# Tuning a nanobody against ribosomal protein uS8

An arginine on a helix of small ribosomal subunit protein uS8, from the Patescibacteria group, offered a positive charge to the nanobody studied here. Beside that helix lay strands rich in glutamate. All structures and outcomes below were computed rather than measured, so every statement about binding is a prediction.

Target sequence: MKNKKTKKKIGNINYPVGDFLTRLKNGSLAGKKTVEVQPSRLIAAVAKVLREENYLEEIREEEKQLVLRMSYRKKEPVITDIKLISKPGLRIYITRDEIEKRRSPSILIVSTPKGVMSSREAIKKGVGGEVIAEIL

Starting nanobody: QVQLVESGGGLVQPGGSLRLSCAASRSLDDFLSVGWYRQAPGKERESVASHTTFGNANYADSVKGRFTISRDNAKNTVYLQMNSLKPEDTAVYYCTTLDLDTLERSWGQGTQVTVSS

Predicted complex (target, then binder):
């Protein structure tokens, strides 16, 4: 009796923002100048936060793709690591007070009722939310 | 599925100004980009200006410094301020959007701009 194989496993298709961030981390480690990604509402929001925090130098739209130019300082990437915090099936939340008590210089990307923003902006706006990622 | 309604076209003398408006039936936050194309008689439709959800504005070289794209998110409206108009700017101007989720491009009906003495 043959085993049923219904579908090929697709990497991060059920978590496109996670795939985006992994590709960005890998691109940074490889010294790439740009990374291309298919946009979504969440990916665009996260990319905007990364640009506002100067992890990206520029974001362009070309042929329906986002083209992200990576920031470098003295020929080294500004992004040194990206840690995915929330995952499908395991959503991690943080309050404004918990953000404020952090001792790390890293930036969190937080999905809040007031939009996707950095941990610094979340403190200013007095909100907490779901932690998508930590950027070092 | 968005409806785009252009207005503000017309006849203007060389050196004059016009402001085009495009009212969208949905929030401008739904789009990766909004912008303007134009088509002169006998020519292909060409990009004039675009404005991304990230705040970037891009312009064709032929209009750079003379045209300015802007948006009013509260009114779901995109603008094209056209200054120092030349006869070569004569065309039908089309508002366009690129949907953030579907990646479908949508077009308005167009508005005629004629620059003539």
């Amino acid at each position: 009796m043959k085993n049923k194989k219904t579908k090929k496993k697709i990497g991060n298709i059920n978590y496109p923002v996670g795939d985006f961030l992994t590709r960005l981390k890998n691109g940074s480690l490889a010294g790439k100048k740009t990374v291309e990604v298919q946009p979504s509402r969440l990916i665009a929001a996260v990319a905007k936060v990364l640009r506002e925090e100067n992890y990206l130098e520029e974001i362009r739209e070309e042929e329906k793709q986002l083209v992200l130019r990576m920031s470098y300082r003295k020929k080294e990437p500004v992004i040194t690591d990206i840690k995915l915090i929330s995952k499908p099936g395991l959503r991690i939340y943080i309050t404004r007070d918990e953000i404020e008590k952090r001792r790390s210089p890293s930036i969190l990307i937080v999905s809040t009722p007031k939009g996707v923003m950095s941990s610094r902006e979340a403190i200013k706006k007095g909100v907490g939310g779901e932690v998508i990622a930590e950027i070092l | 599925q968005v409806q785009l309604v252009e207005s503000g076209g017309g006849l203007v003398q060389p050196g004059g100004s016009l402001r085009l408006s495009c009212a969208a039936s949905r929030s401008l936050d739904d789009f990766l980009s909004v912008g303007w194309y134009r088509q002169a008689p006998g020519k292909e439709r060409e990009s004039v200006a675009s404005h991304t959800t990230f705040g970037n504005a891009n312009y064709a070289d032929s209009v750079k410094g003379r045209f300015t794209i802007s948006r009013d998110n509260a009114k779901n409206t995109v603008y094209l301020q056209m200054n120092s108009l030349k006869p070569e700017d004569t065309a039908v101007y089309y508002c366009t959007t690129l949907d953030l989720d579907t990646l479908e491009r949508s077009w308005g009906q167009g508005t005629q701009v004629t620059v003539s003495s």

Residues are numbered sequentially along each chain, not by an antibody scheme. That arginine, the target's Arg41, began in salt bridges with the binder's Asp30 (CDR1) and Asp101 (CDR3). The binder's Leu32, Phe54, Leu98, Leu100 and Leu103 supplied nonpolar contacts, while its Asn56 hydrogen-bonded to the backbone of the target's Ile59. Mutations always refer to the binder, and each design was built on the best design so far.

## 1. Leu32 to Phe, Thr52 to Ile, Leu103 to Asn

With Leu32 to Phe, Thr52 to Ile and Leu103 to Asn, predicted binding was weaker than in the starting design. Phe32 in CDR1 added the target's Ala44 to its contacts, and Ile52 in CDR2 settled against Ile59, Arg60 and Glu61. In CDR3, however, Asn103 gave up leucine's packing on the target's Gln38 and Pro39 and its backbone hydrogen bond to Lys64. The binder's Asn56 also lost its hydrogen bond. These losses may have outweighed the gains.

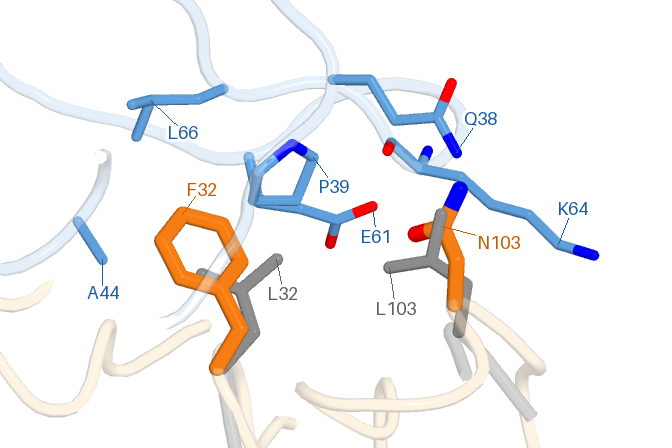
Leu32 to Phe and Leu103 to Asn, with old side chains gray, new ones orange, and target residues including Pro39 and Lys64 blue. These views use one predicted model apiece and draw its polar contacts as dashes; the discussion ignores those that don't recur across predictions.

## 2. Phe54 to Ser, Leu100 to Trp

Introducing Phe54 to Ser and Leu100 to Trp was predicted to impair binding. Phe54 in CDR2 had covered the target's Ala44, Lys48, Ile59 and Leu66, whereas the small serine reached only Lys48 and Ile59. Trp100 in CDR3 touched the same residues as leucine despite its bulk, and the binder's Asp30 lost its salt bridge. The starting design was kept.

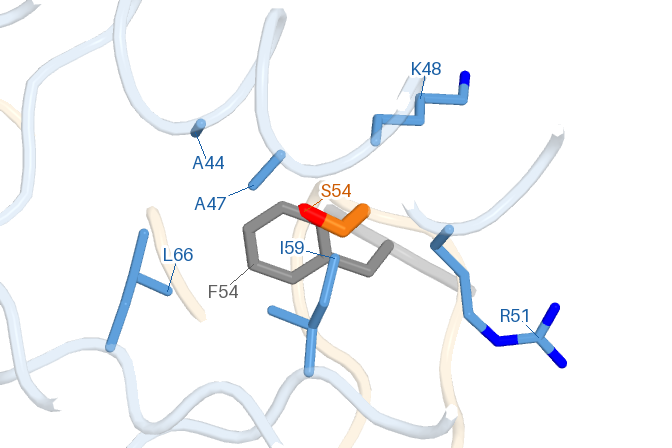
Phe54 to Ser near the target's Ala44, Lys48, Ile59 and Leu66.

## 3. Asn56 to Asp

Asn56 to Asp probably bound more tightly, according to the prediction. Aspartate is about the size of asparagine but negatively charged. This CDR2 residue kept the hydrogen bond to the target's Ile59 backbone while gaining a salt bridge with Arg51 and contact with Glu58. Because the mutation came alone, the gain was its own, most likely through the charge pairing. This became the best design so far.

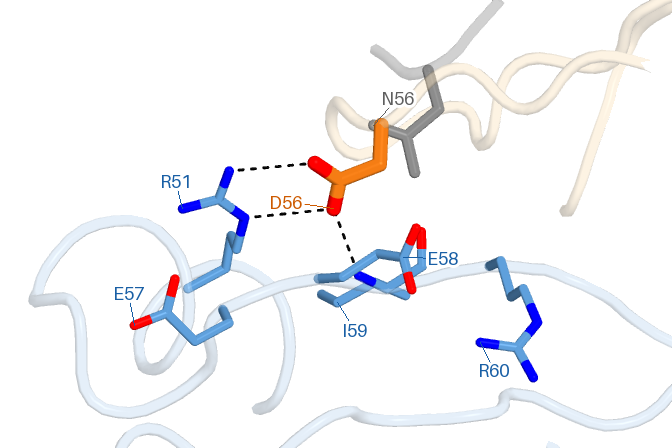
Asn56 to Asp beside the target's Arg51, Glu58 and Ile59.

## 4. Thr52 to Arg

For this binder, Thr52 to Arg greatly hindered predicted binding. Threonine had rested against the target's Arg60. With arginine, the nanobody shifted, and the new side chain paired with the target's Glu98 and the backbone of Tyr93, outside the original site. The binder's Asp56 lost Arg51, and its Leu32 lost Leu66. A long, positive side chain probably fitted poorly beside Arg60, and its new salt bridge did not compensate.

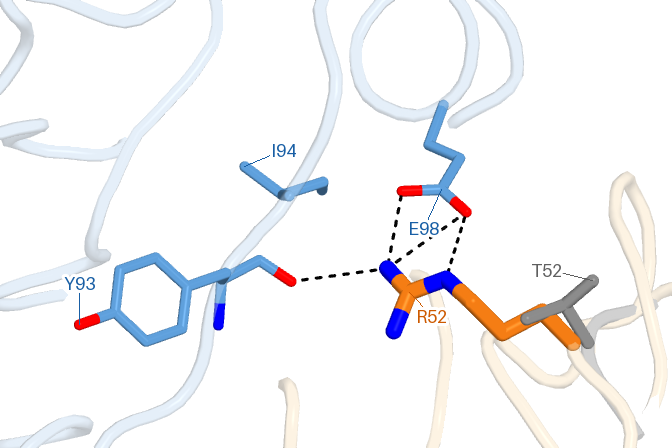
Thr52 to Arg near the target's Tyr93 and Glu98, with the old binder laid onto the new position.

## 5. Asp56 to Ile, Asp101 to Glu

In the variant with Asp56 to Ile and Asp101 to Glu, predicted binding was far weaker than in the best design so far. No reliable arrangement of the complex emerged, so there were no new contacts to inspect. Isoleucine could not have replaced aspartate's salt bridge with the target's Arg51, a plausible cause. Glu101 preserved the charge that had faced Arg41, but its extra length may also have mattered.

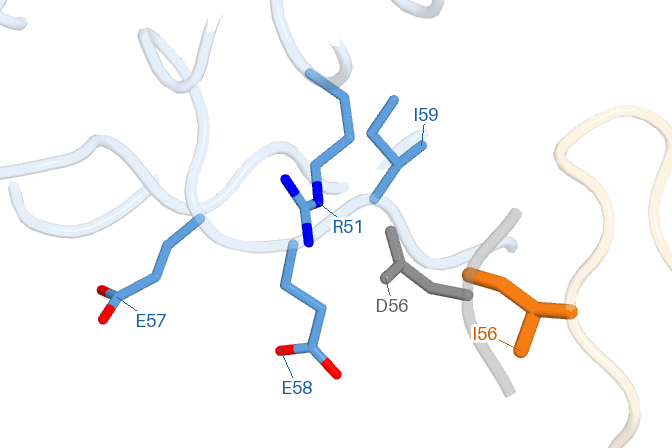
Asp56 to Ile with the target's Arg51, Glu58 and Ile59.

## 6. Phe54 to Trp, Asp56 to Asn

Together, Phe54 to Trp and Asp56 to Asn impaired predicted binding. The larger ring found nothing beyond the target's Ala44 and Lys48. Asn56 hydrogen-bonded to Arg51 and Glu58 but lacked the salt bridge and the bond to the Ile59 backbone. The binder's Arg26 also came close to the like-charged Arg41. The result fitted a preference for negative charge at position 56, though it did not isolate it.

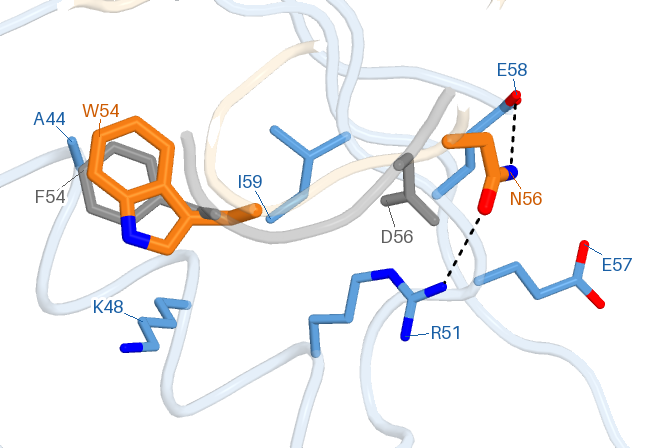
Phe54 to Trp and Asp56 to Asn near the target's Ala44, Lys48 and Arg51.

## 7. Phe54 to His, Leu100 to Phe

Phe54 to His with Leu100 to Phe was predicted to bind more tightly. Histidine kept a flat, though more polar, ring against the target's Ala44 and Lys48. Leu100 had been touching only Arg41 in the best design so far, whereas Phe100 spread across Ser40, Arg41 and Ala44. The binder also gained hydrogen bonds from the Asp29 backbone to Arg41 and from Thr52 to the Glu61 backbone. Broader coverage of the helix may have helped, but neither mutation could be credited alone. Both were carried forward.

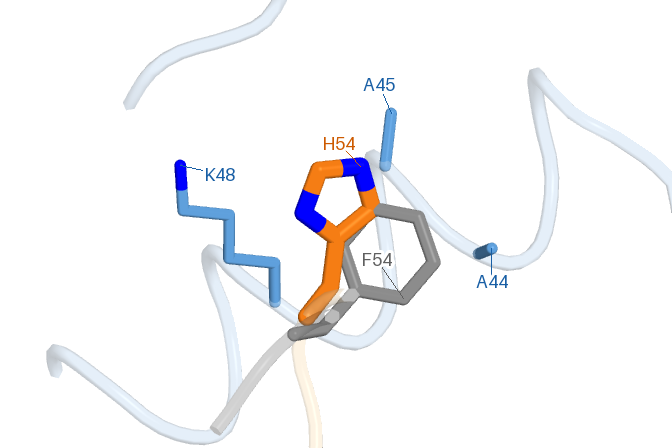
Phe54 to His beside the target's Ala44, Ala45 and Lys48.

## 8. Leu32 to Phe, Thr102 to Gly

The pair Leu32 to Phe and Thr102 to Gly hindered predicted binding. Phe32 retained the target's Pro39, Glu61 and Leu66 and added Gln65. Position 102 in CDR3 had no lasting contact before or after. Elsewhere, the hydrogen bonds just gained by the binder's Asp29 and Thr52 disappeared, as did the Asp101 salt bridge, which may have offset the extra packing.

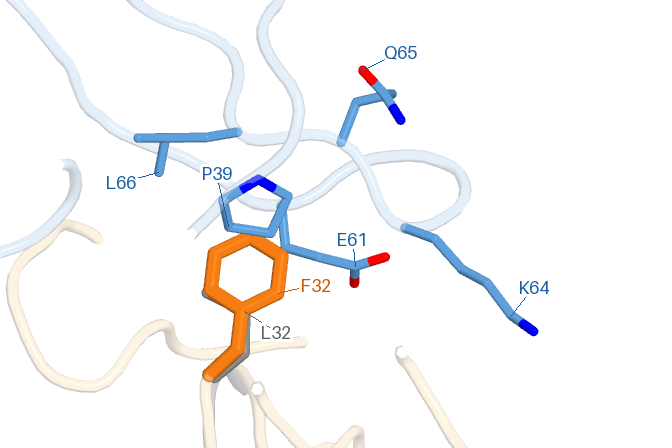
Leu32 to Phe among the target's Pro39, Glu61, Gln65 and Leu66.

## 9. Leu32 to Phe, Thr52 to Val

With Leu32 to Phe and Thr52 to Val, predicted binding was weaker than in the best design so far. Phe32 again reached the target's Gln65. Valine resembles threonine in shape and still lay against Arg60 and Glu61, but without a hydroxyl it lost the hydrogen bond to the Glu61 backbone. No new polar contact replaced that bond, a possible cost in this combination.

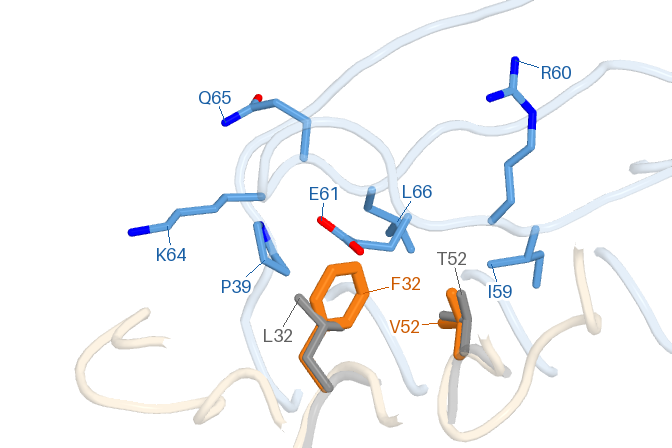
Leu32 to Phe and Thr52 to Val near the target's Arg60, Glu61 and Gln65.

## 10. Ser33 to Lys, Gly55 to Ala, Asp101 to Ala

Introducing Ser33 to Lys, Gly55 to Ala and Asp101 to Ala severely impaired predicted binding, and the nanobody could not be placed with confidence. Ser33 in CDR1 had hydrogen-bonded to the target's Glu61, where lysine may have been too long despite its complementary charge. Gly55 had only grazed Ile59, but glycine permits backbone shapes that alanine resists. Ala101 could not form a salt bridge with Arg41. Any of these could have contributed.

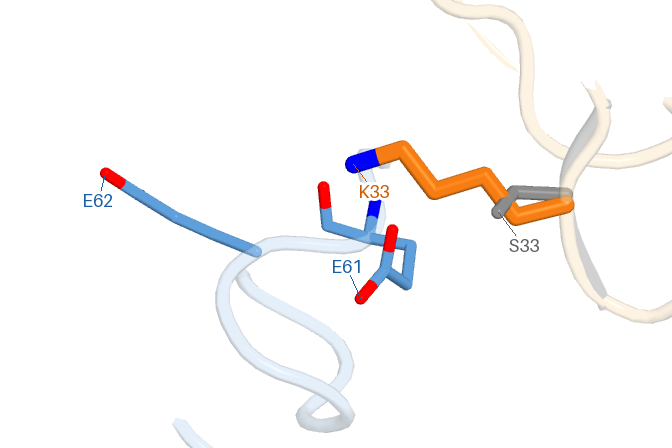
Ser33 to Lys near the target's Glu61 and Glu62, with the variant laid onto the earlier design's position.

## 11. Asp29 to Tyr, Asp101 to Thr

Asp29 to Tyr with Asp101 to Thr was predicted to bind far more loosely. Tyr29 in CDR1 lost the backbone hydrogen bond to the target's Arg41 and merely brushed Lys48. Thr101 had only faint contact with Arg41 in place of a salt bridge. Removing both negative charges near this arginine was a likely cause.

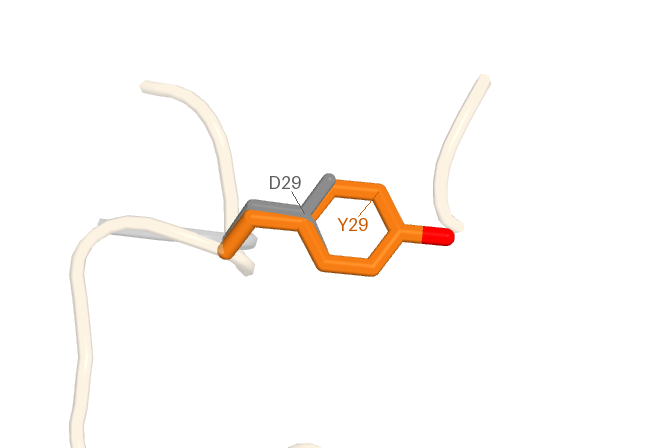
Asp29 to Tyr, with the old binder laid onto the new position and no target residue near enough to draw.

## 12. Asp29 to Glu, Leu98 to Lys, Arg105 to Gly

For this binder, Asp29 to Glu, Leu98 to Lys and Arg105 to Gly hindered predicted binding. Lys98 in CDR3 gained a salt bridge with the target's Glu61 but lost leucine's packing on Lys64, and the binder's Leu103 lost its hydrogen bond there too. Glu29 scarcely reached Arg41, while Gly105 gave up a marginal contact with Glu61. The added charge pair apparently did not repay these losses.

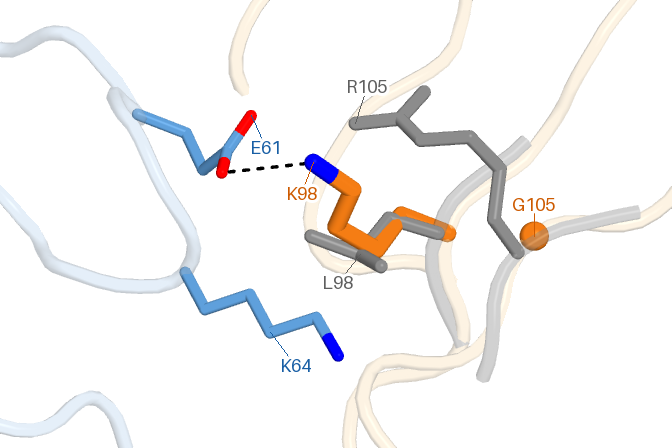
Leu98 to Lys and Arg105 to Gly near the target's Glu61 and Lys64.

## 13. Thr52 to Val, His54 to Tyr, Arg105 to Asp

The variant carrying Thr52 to Val, His54 to Tyr and Arg105 to Asp had weaker predicted binding. Val52 again lacked the hydrogen bond to the target's Glu61 backbone. Tyr54 extended the ring's contact to Ala45, and Asp105 only skimmed Lys64. The lost bond, or a new negative charge near Glu61, may have mattered, but the contacts did not settle the cause.

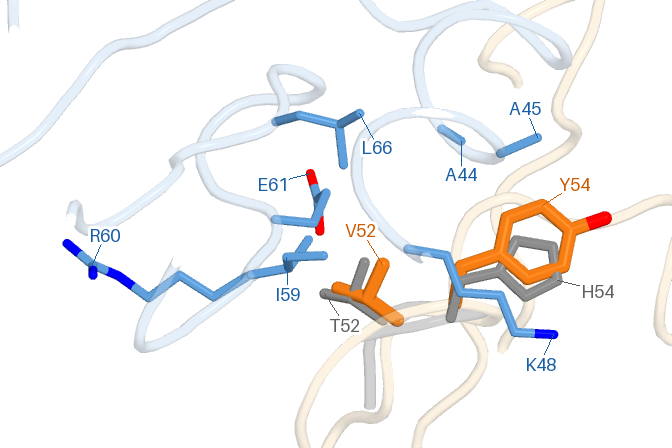
Thr52 to Val and His54 to Tyr near the target's Ala45, Lys48 and Glu61.

## 14. Leu32 to Phe, Thr52 to Val, Thr102 to Gly

Introduced together, Leu32 to Phe, Thr52 to Val and Thr102 to Gly improved predicted binding. Phe32 added the target's Gln65, and Val52 now reached Ile59 as well as Arg60 and Glu61. The binder's Ser50 formed hydrogen bonds to Glu61, including its backbone, perhaps replacing the role of Thr52. The binder's Asp30 took over the backbone hydrogen bond to Arg41 from Asp29, although Asp101 lost its salt bridge and His54 left Ala44.

Designs 8 and 9 had each contained two of these mutations and fared worse, so the benefit depended on the combination. Gly102 made no lasting contact and may have acted through loop flexibility. All three were carried forward.

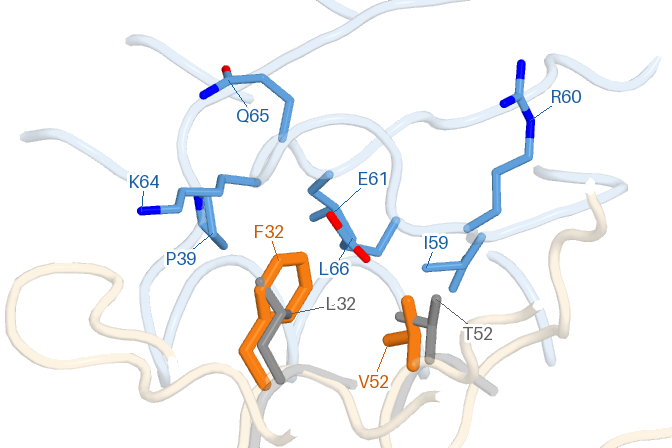
Leu32 to Phe and Thr52 to Val near the target's Ile59, Glu61 and Gln65.

## 15. His54 to Ser, Asp56 to Ser, Leu103 to Phe

His54 to Ser, Asp56 to Ser and Leu103 to Phe gave far looser predicted binding, with no trustworthy placement of the nanobody. The mutations removed the ring against the target's Lys48 and the charge facing Arg51, and enlarged a side chain that had fitted against Gln38, Pro39 and Lys64. Their separate effects could not be read.

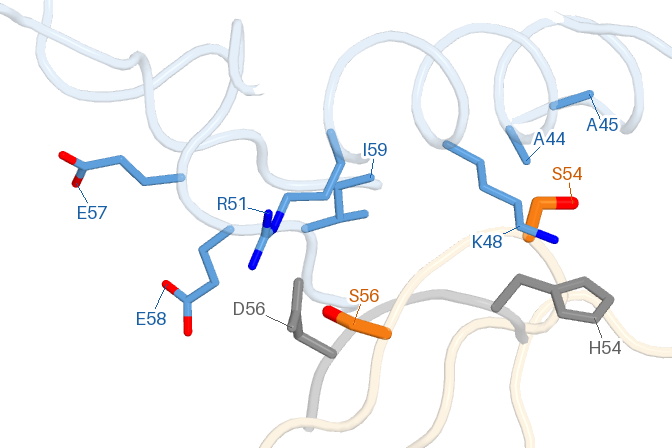
Asp56 to Ser and His54 to Ser near the target's Lys48, Arg51 and Ile59.

## 16. Asp56 to Ser

On its own, Asp56 to Ser greatly hindered predicted binding. Serine kept only the backbone-to-backbone hydrogen bond with the target's Ile59, losing the Arg51 salt bridge and the other contacts with Glu58 and Ile59. The binder's Asp30 and Ser50 also lost their hydrogen bonds, suggesting that Asp56 steadied the wider interface. This mutation alone could have accounted for much of the loss in design 15.

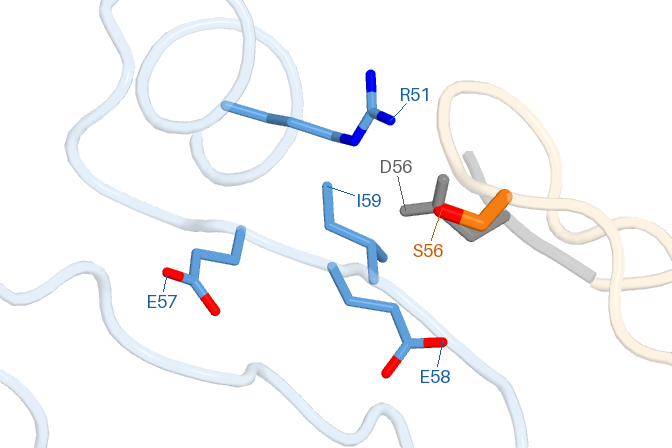
Asp56 to Ser beside the target's Arg51, Glu58 and Ile59.

## The final design and what the target wants

Design 14 was the overall best, with a confidently modeled interface and far stronger predicted binding than the start. It carried Leu32 to Phe, Thr52 to Val, Phe54 to His, Asn56 to Asp, Leu100 to Phe and Thr102 to Gly.

Final sequence: QVQLVESGGGLVQPGGSLRLSCAASRSLDDFFSVGWYRQAPGKERESVASHVTHGDANYADSVKGRFTISRDNAKNTVYLQMNSLKPEDTAVYYCTTLDFDGLERSWGQGTQVTVSS

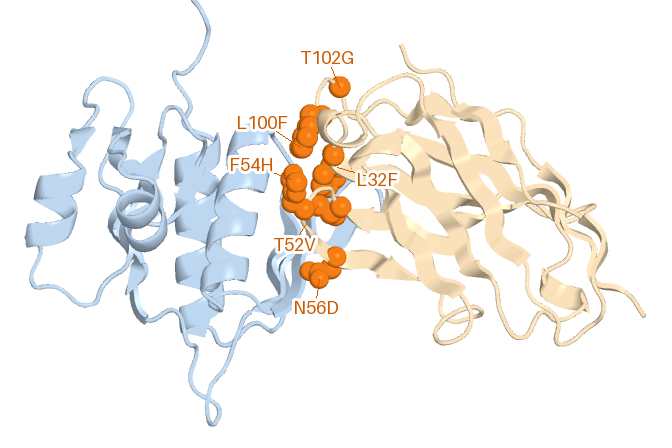
The final complex, with the target pale blue, the binder pale orange and the mutated side chains as orange spheres.

The predictions most clearly favored aspartate at binder position 56, pairing with the target's Arg51 and bonding to the Ile59 backbone. Around the target's Glu61, they favored small hydrogen-bonding residues at 33 and 50 and a compact side chain at 52, with Arg105 supplying a salt bridge in the final model. Rings at 54 and 100 covered the target's helix at Lys48 and Arg41, while leucines at 98 and 103 lay against Lys64. Phe32 and Val52 were favored only when combined with each other and Gly102.

The predictions disfavored a neutral residue at 56 and arginine at 52. With less certainty, since other mutations came along, they also disfavored serine at 54, lysine at 33 or 98, and replacing Leu103 or the aspartates near Arg41, even though the final design lacked the Asp101 salt bridge.